The target is ribose 5-phosphate isomerase B.

Target sequence: MYKIEVDKPIFYLCELLKPHIMKISIGNDHAGTDYKFAVSEYLKSKNIEVINHGTDSEDSVDYPDFVHPVARDVENGEVDLGIIICGSGNGASMTANKHQGIRCALCWTKEIAELAREHNNANILSIPARYTSKAQALEMVKVFLETEFAGGRHATRVGKIACN

Starting nanobody, numbered sequentially along the chain: EVQLVESGGGLVQPGGSLTLSCAASGFTVGNNRMAWYRQAPGKKRELVAYIIRKDAIGYMDSVKGRFTISRDNAKNSVYLQMNSLRAEDTAVYYCAKLRQLSILSLVLEVEYWGQGTLVTVSS

Predicted complex (target, then binder):
Amino acid sequence: MYKIEVDKPIFYLCELLKPHIMKISIGNDHAGTDYKFAVSEYLKSKNIEVINHGTDSEDSVDYPDFVHPVARDVENGEVDLGIIICGSGNGASMTANKHQGIRCALCWTKEIAELAREHNNANILSIPARYTSKAQALEMVKVFLETEFAGGRHATRVGKIACN
Amino acid sequence: EVQLVESGGGLVQPGGSLTLSCAASGFTVGNNRMAWYRQAPGKKRELVAYIIRKDAIGYMDSVKGRFTISRDNAKNSVYLQMNSLRAEDTAVYYCAKLRQLSILSLVLEVEYWGQGTLVTVSS
Repeated sequence: MYKIEVDKPIFYLCELLKPHIMKISIGNDHAGTDYKFAVSEYLKSKNIEVINHGTDSEDSVDYPDFVHPVARDVENGEVDLGIIICGSGNGASMTANKHQGIRCALCWTKEIAELAREHNNANILSIPARYTSKAQALEMVKVFLETEFAGGRHATRVGKIACN
Repeated sequence: EVQLVESGGGLVQPGGSLTLSCAASGFTVGNNRMAWYRQAPGKKRELVAYIIRKDAIGYMDSVKGRFTISRDNAKNSVYLQMNSLRAEDTAVYYCAKLRQLSILSLVLEVEYWGQGTLVTVSS
């Protein structure tokens, strides 16, 4: 017999959700354009709807113009996760993290991307295109999608990230 | 500390309406999977409605068309609008924060429960 407690119930209800297509918003500057197309192809192969905010060319652009729409989609619950791809990823990550509901993780190995989900409940993955191969970027995306947030003490700490 | 505080329960006649509210703290409702459950006397707790995204909402069959789940990110709150209430809707209603399983998972698992609010539908 399962017992449900108010504070910390570990009550597993084996209920299958109505089939819903997962959605991911993606944005990039000119350094990330071909990485964004490779990632988008991978996501579509997983039956994930991609909301592409661009840029789609290699013409020089200002990364905040393409990062803010991704952050807004995630923060407002329009998509399940966000992915942003820029040169070093630093400015993109700073831009995303100005949004109160965003936890953007700049990742350059699959292990960091895994921990960003597992320990930090990151909701945007930032990929530094000039410092990772496409294969590494796809591996990071894969673990970011597959990894479960651990909860527990990590949920308490994550709850303290946002400023008041 | 994650907290979920339900309100809006009460006594209502059949055919009436109630709005349940769930004020959340310690996390942002707009970034999380949320649900309403209910437990009638002598019965197991059952899923009533869930919200994953604005366009990814589900309801149990017996409440479809009568109940609407929604959330307000500015108030960090989740709502259950209950219309055309019936005696069988009498239960304690619980707000729930669902576990962030992998994005590819479609399995519901409750991470945190609220304390519950009683809804009684009686003529």

All structures and effects on binding are computed estimates, untested by experiment.

## Design 1: R53K and V107F

R53K replaces a CDR2 arginine that forms a salt bridge with target Asp80, hydrogen-bonds to the Ile21 backbone and lies against Val79 and the like-charged Lys23. V107F enlarges a CDR3 residue with no consistent target contact. Predicted affinity decreases sharply from the starting baseline, and no reliable binding arrangement emerges. Lysine keeps the charge but may not bridge arginine's partners, although either edit could be responsible.

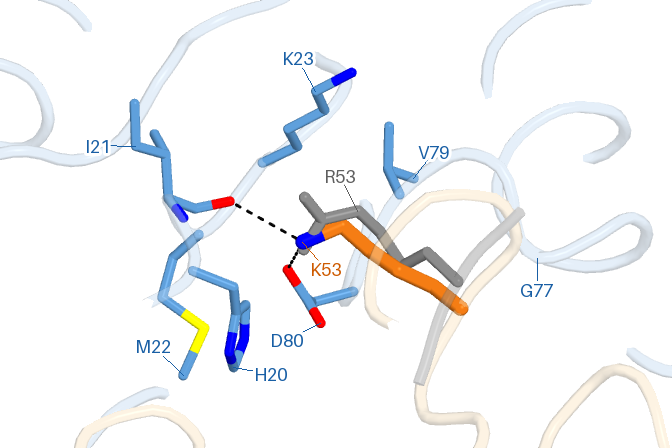
R53K near target Ile21, Lys23, Val79 and Asp80, with the old side chain gray, the new one orange and target residues blue. Only one of the repeated predictions is pictured each time, with dashes for its possible hydrogen bonds; a bond that most other predictions lack is treated as absent in the text.

## Design 2: A56P and S102T

A56P changes a CDR2 alanine resting on target His20, and S102T changes a CDR3 serine against target Glu146. The predicted effect is strongly negative, and the binder's placement becomes uncertain. Proline restricts the backbone and threonine adds a branch close to it, so either could distort its loop.

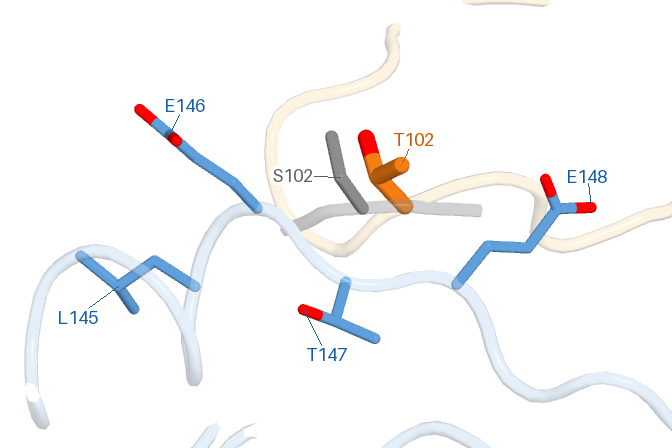
S102T beside target Leu145, Glu146, Thr147 and Glu148.

## Design 3: R53Y and E111D

R53Y puts an aromatic ring in place of the arginine paired with target Asp80. E111D shortens a CDR3 glutamate that only grazes target Gly151, Gly152 and Ala155. The pair is expected to hurt considerably, leaving no dependable contacts to inspect. Loss of the salt bridge is a plausible cause, since tyrosine is neutral.

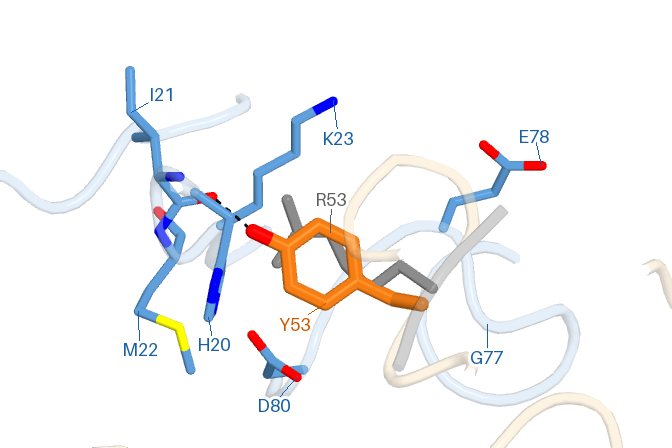
R53Y among target Ile21, Lys23, Glu78 and Asp80.

## Design 4: I52L and E111D

I52L alters a CDR2 residue at the fringe of target Leu17, His20 and Asp80, while E111D again shortens the binder's peripheral glutamate. The modelled interaction gets much weaker, with no well-defined complex. The faint original contacts do not explain so large a loss from conservative edits.

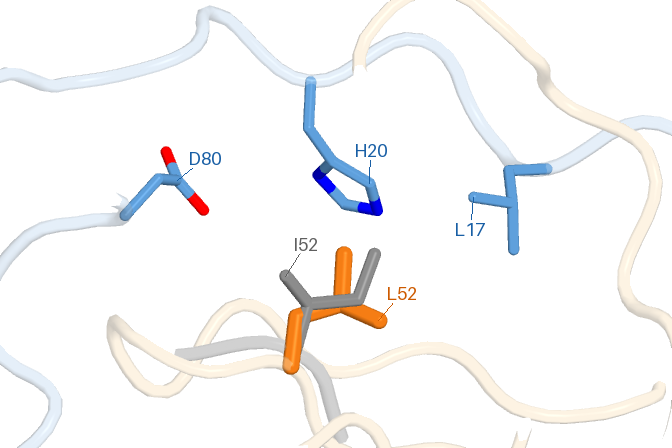
I52L, overlaid on the baseline pose, near target Leu17, His20 and Asp80.

## Design 5: A56G and E111R

A56G removes the methyl group touching target His20, and E111R reverses a charge near target Gly151, Gly152 and Ala155. Together they are predicted to destabilize the complex severely, and the binder cannot be placed with confidence. Glycine may loosen CDR2, but its effect cannot be separated from the charge reversal.

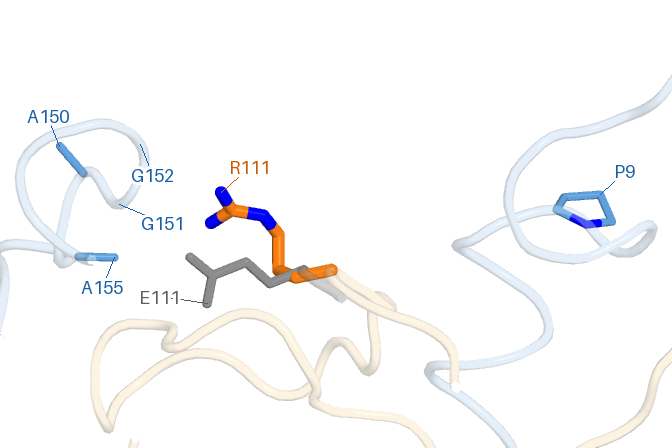
E111R near target Pro9, Gly151, Gly152 and Ala155.

## Design 6: R53Y

R53Y alone replaces the arginine that engages target Asp80 and the Ile21 backbone. Predicted affinity decreases steeply, and no credible pose remains. This edit is therefore enough to account for the loss in design 3. Together with the lysine result, it suggests that the site favors arginine's combination of charge, reach and hydrogen-bond donors.

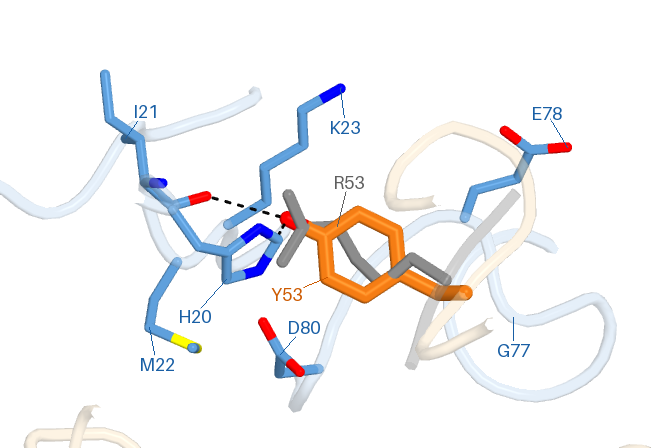
R53Y with target His20, Ile21, Lys23 and Asp80.

## Design 7: D55R and V110L

D55R reverses the charge of a CDR2 aspartate paired with target Lys23. V110L enlarges a CDR3 residue that has no lasting target contact. The predicted effect is large and negative, and the binding geometry is unresolved. Turning attraction to target Lys23 into repulsion is the likelier cause, though neither edit is tested alone.

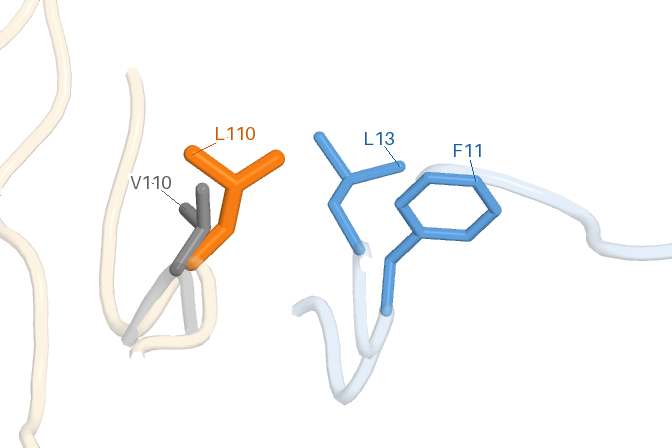
V110L, overlaid on the baseline pose, near target Phe11 and Leu13.

## Design 8: I103M and E109A

I103M changes a CDR3 isoleucine nestled among target Met22, Asp80, Leu81 and Leu145, with a backbone hydrogen bond to Leu145. E109A trims a glutamate in the same loop that lacks a steady partner. Predicted affinity is essentially unchanged, so the baseline stays.

In a shifted pose, binder Met103 still touches target Met22, Leu81 and Leu145 but lacks the backbone bond. Binder Ala109 meets target Ile10, and binder Arg33 pairs with target Asp80. Meanwhile, binder Gln100 and Ser102 release target Phe149 and Glu146, respectively. The gains and losses appear to cancel.

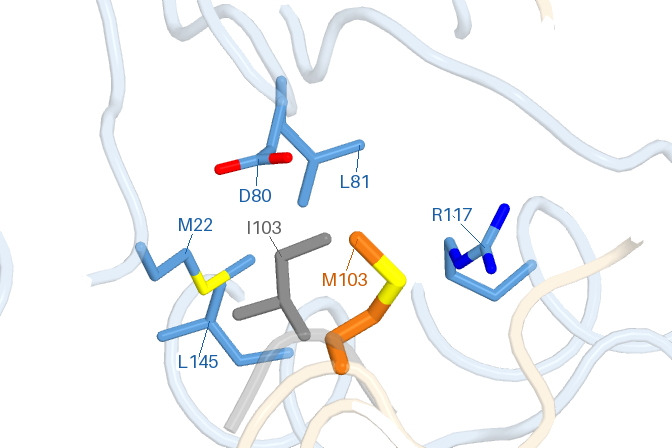
I103M among target Met22, Leu81, Arg117 and Leu145.

## Design 9: D55E and V107I

D55E lengthens the acidic partner of target Lys23, and V107I enlarges a CDR3 valine with no regular contact. The modelled interaction gets far weaker, without a trustworthy pose. Because the charge is preserved, the salt bridge may depend on aspartate's shorter reach, or the binder may tolerate extra bulk at position 107 poorly.

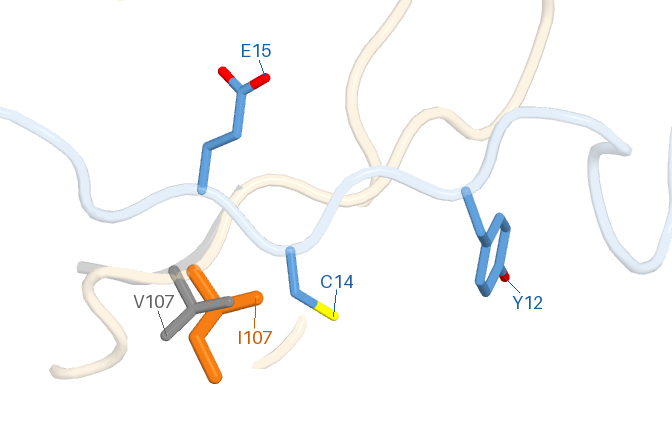
V107I near target Tyr12, Cys14 and Glu15.

## Design 10: I57R and Y112N

I57R changes a CDR2 residue that brushes target His20, and Y112N changes a CDR3 residue that brushes target Ala155. The predicted effect is about neutral, and neither edit is kept.

Binder Arg57 remains marginal, and Asn112 has no stable contact. As the pose moves, binder Leu101 gains a backbone hydrogen bond with target Phe149, while binder Lys54, Gln100 and Trp113 lose some packing. The edited positions probably tolerate these changes because they lie at the edge of the interface.

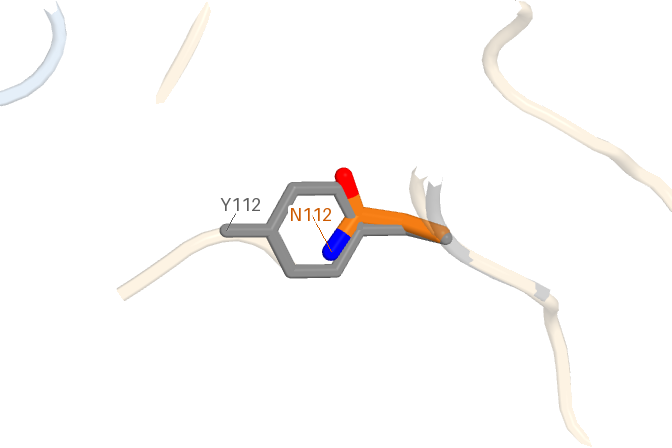
Y112N, with the old binder overlaid on the new pose and no target residue close enough to draw.

## Design 11: G30S

G30S adds a small polar side chain where CDR1 skims target residues Val74 to Gly77. The modelled interaction stays about as strong, and the baseline is retained. Binder Ser30 hydrogen-bonds to the target Glu75 backbone, and a shift brings binder Leu104 against target Leu145. Framework Trp113 loses its contacts with target Ile4 and Val6, which may offset these gains.

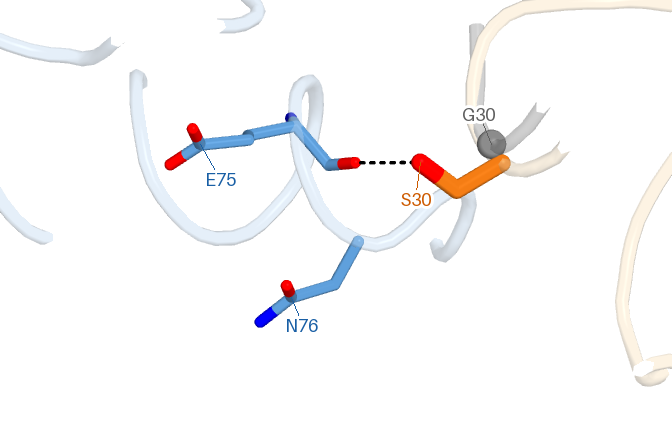
G30S beside target Glu75 and Asn76.

## Design 12: Y50F and D55E

Y50F removes the hydroxyl from a CDR2 tyrosine that lies against target Leu17 and His20 and hydrogen-bonds to the latter. D55E again extends the partner of target Lys23. The combination is expected to hurt greatly, and its contacts cannot be reliably assigned. A second loss involving D55E points toward a preference for aspartate, though the missing hydroxyl may also matter.

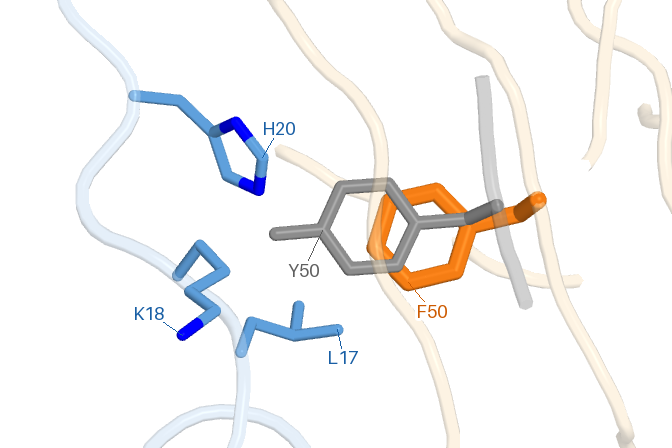
Y50F near target Leu17, Lys18 and His20.

## Design 13: K54T and L106I

K54T replaces a CDR2 lysine that forms a salt bridge with target Glu78. L106I reshapes a CDR3 leucine touching target Leu17. Predicted affinity increases, and both edits enter the baseline.

Binder Thr54 hydrogen-bonds to target Glu78 and, through both backbone and side chain, to the Gly77 backbone. Binder Ile106 spans target Leu13, Leu17 and His20. The pose shifts, with framework Arg71 bonding to the backbone of target Asn76 and Gly77 and binder Asn31 meeting target Glu75. Binder Gln100 and Ser102 give up target Phe149 and Glu146. The short threonine may let CDR2 sit closer to the target loop, while the broader contact of Ile106 could also contribute.

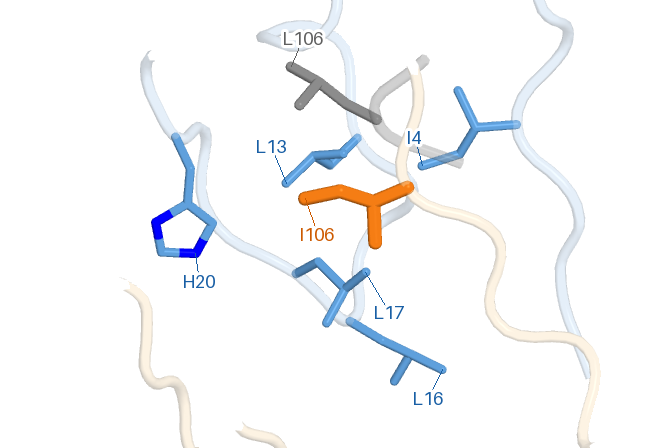
L106I among target Leu13, Leu16, Leu17 and His20.

## Design 14: I103L

I103L moves the branch point of a CDR3 side chain that now touches target Met22, Leu81 and Arg117. The edit is predicted to stabilize the complex and is carried forward. Binder Leu103 keeps target Leu81 and Arg117 and exchanges Met22 for Phe144, while binder Leu104 also leaves Met22. Since the two side chains are isomers, the benefit probably comes from a better shape for this largely nonpolar patch.

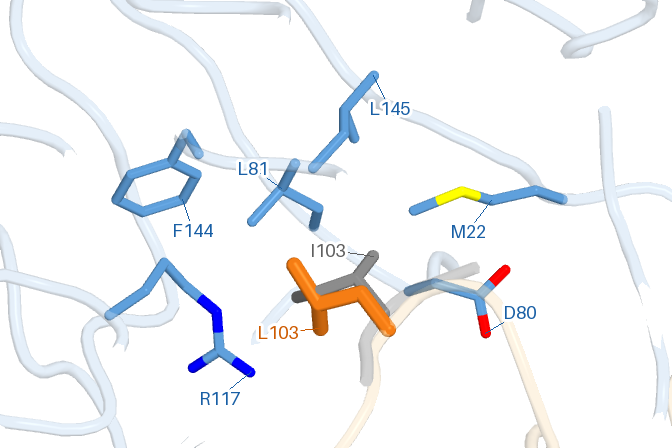
I103L among target Met22, Leu81, Arg117 and Phe144.

## Design 15: Y59L and S102Y

Y59L replaces a CDR2 tyrosine in glancing contact with target Leu16. S102Y enlarges the CDR3 serine that now rests against target Glu148. The predicted effect is strongly negative, with no convincing bound arrangement. Both larger residues tried at binder position 102 accompany large losses, suggesting limited room, although each comes with a second edit.

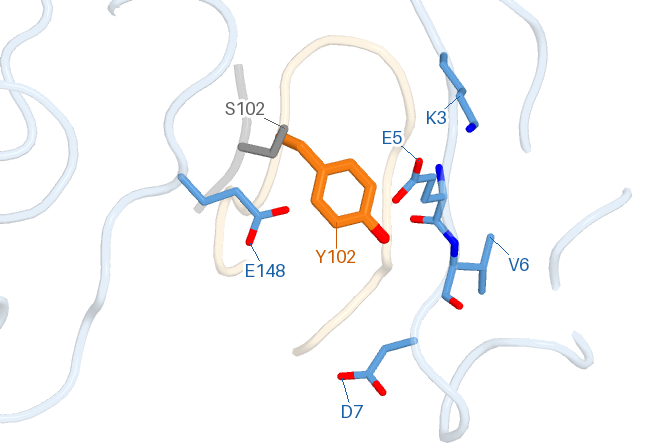
S102Y, overlaid on the baseline pose, near target Glu5, Val6, Asp7 and Glu148.

## Design 16: N31T and A56F

N31T changes a CDR1 asparagine that touches target Glu75 and hydrogen-bonds to the Gly101 backbone. A56F adds a ring to the alanine against target His20. The modelled interaction gets stronger, making this the new baseline.

In the adjusted pose, binder Thr31 lies against target Glu75 and Gly101 without the hydrogen bond, and binder Phe56 meets target His20. Binder Leu104 regains target Met22, while binder Tyr50 loses its bond to His20 and binder Leu108 leaves target Leu17. Phenylalanine may offer the histidine a broader surface than alanine, glycine or proline can, but the credit cannot be divided between the edits.

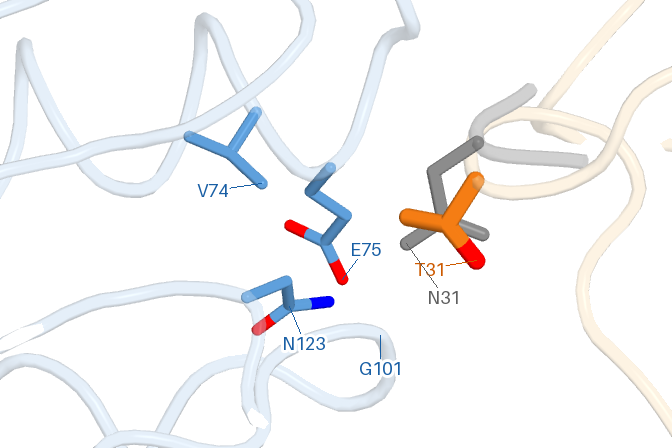
N31T near target Val74, Glu75, Gly101 and Asn123.

## Design 17: T54K

T54K restores lysine in place of the threonine hydrogen-bonded to target Gly77 and Glu78. Predicted affinity decreases sharply, so threonine stays. Binder Lys54 recovers the Glu78 salt bridge and keeps the backbone bond to Gly77, but the side-chain hydrogen bonds of threonine disappear. Framework Arg71 and Asn73 also lose their bonds to the target's Asn76–Gly77 backbone. This single edit suggests that the hydrogen-bond network outweighs the salt bridge, and that K54T contributes to the gain in design 13.

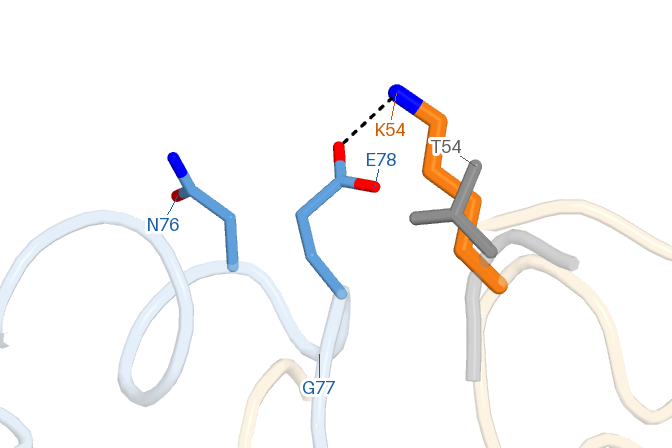
T54K beside target Asn76, Gly77 and Glu78.

## Final design and target preferences

Design 16 is the best overall. It carries N31T, K54T, A56F, I103L and L106I, and its confidently modelled interface is predicted to be far stronger than the starting one.

Final sequence: EVQLVESGGGLVQPGGSLTLSCAASGFTVGTNRMAWYRQAPGKKRELVAYIIRTDFIGYMDSVKGRFTISRDNAKNSVYLQMNSLRAEDTAVYYCAKLRQLSLLSIVLEVEYWGQGTLVTVSS

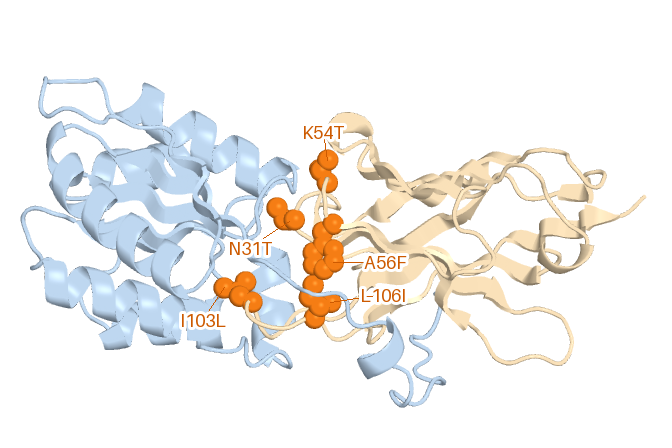
The final complex, with the target pale blue, the binder pale orange and side chains that differ from the start shown as orange spheres.

The predictions favor a polar CDR2 anchor, with Arg53 facing target Asp80, Asp55 facing target Lys23, and a short hydroxyl-bearing Thr54 against target Gly77 and Glu78. Framework Arg71 and Asn73 extend this network along the target backbone.

Around that anchor, they favor nonpolar packing. Binder Leu103 sits against target Leu81 and Arg117, and binder Leu104 against target Met22 and Leu145, while binder Leu101 holds target Phe149. Binder Phe56 and Ile106 at target His20, and binder Thr31 at target Glu75 and Gly101, are supported only as parts of paired edits.

The clearest binder residues to avoid are tyrosine at 53 and lysine at 54. Less directly, paired edits argue against lysine at 53, replacing Asp55, placing glycine or proline at 56, and enlarging Ser102. Changes at Val107 and Glu111 also accompany predicted losses, though never in isolation.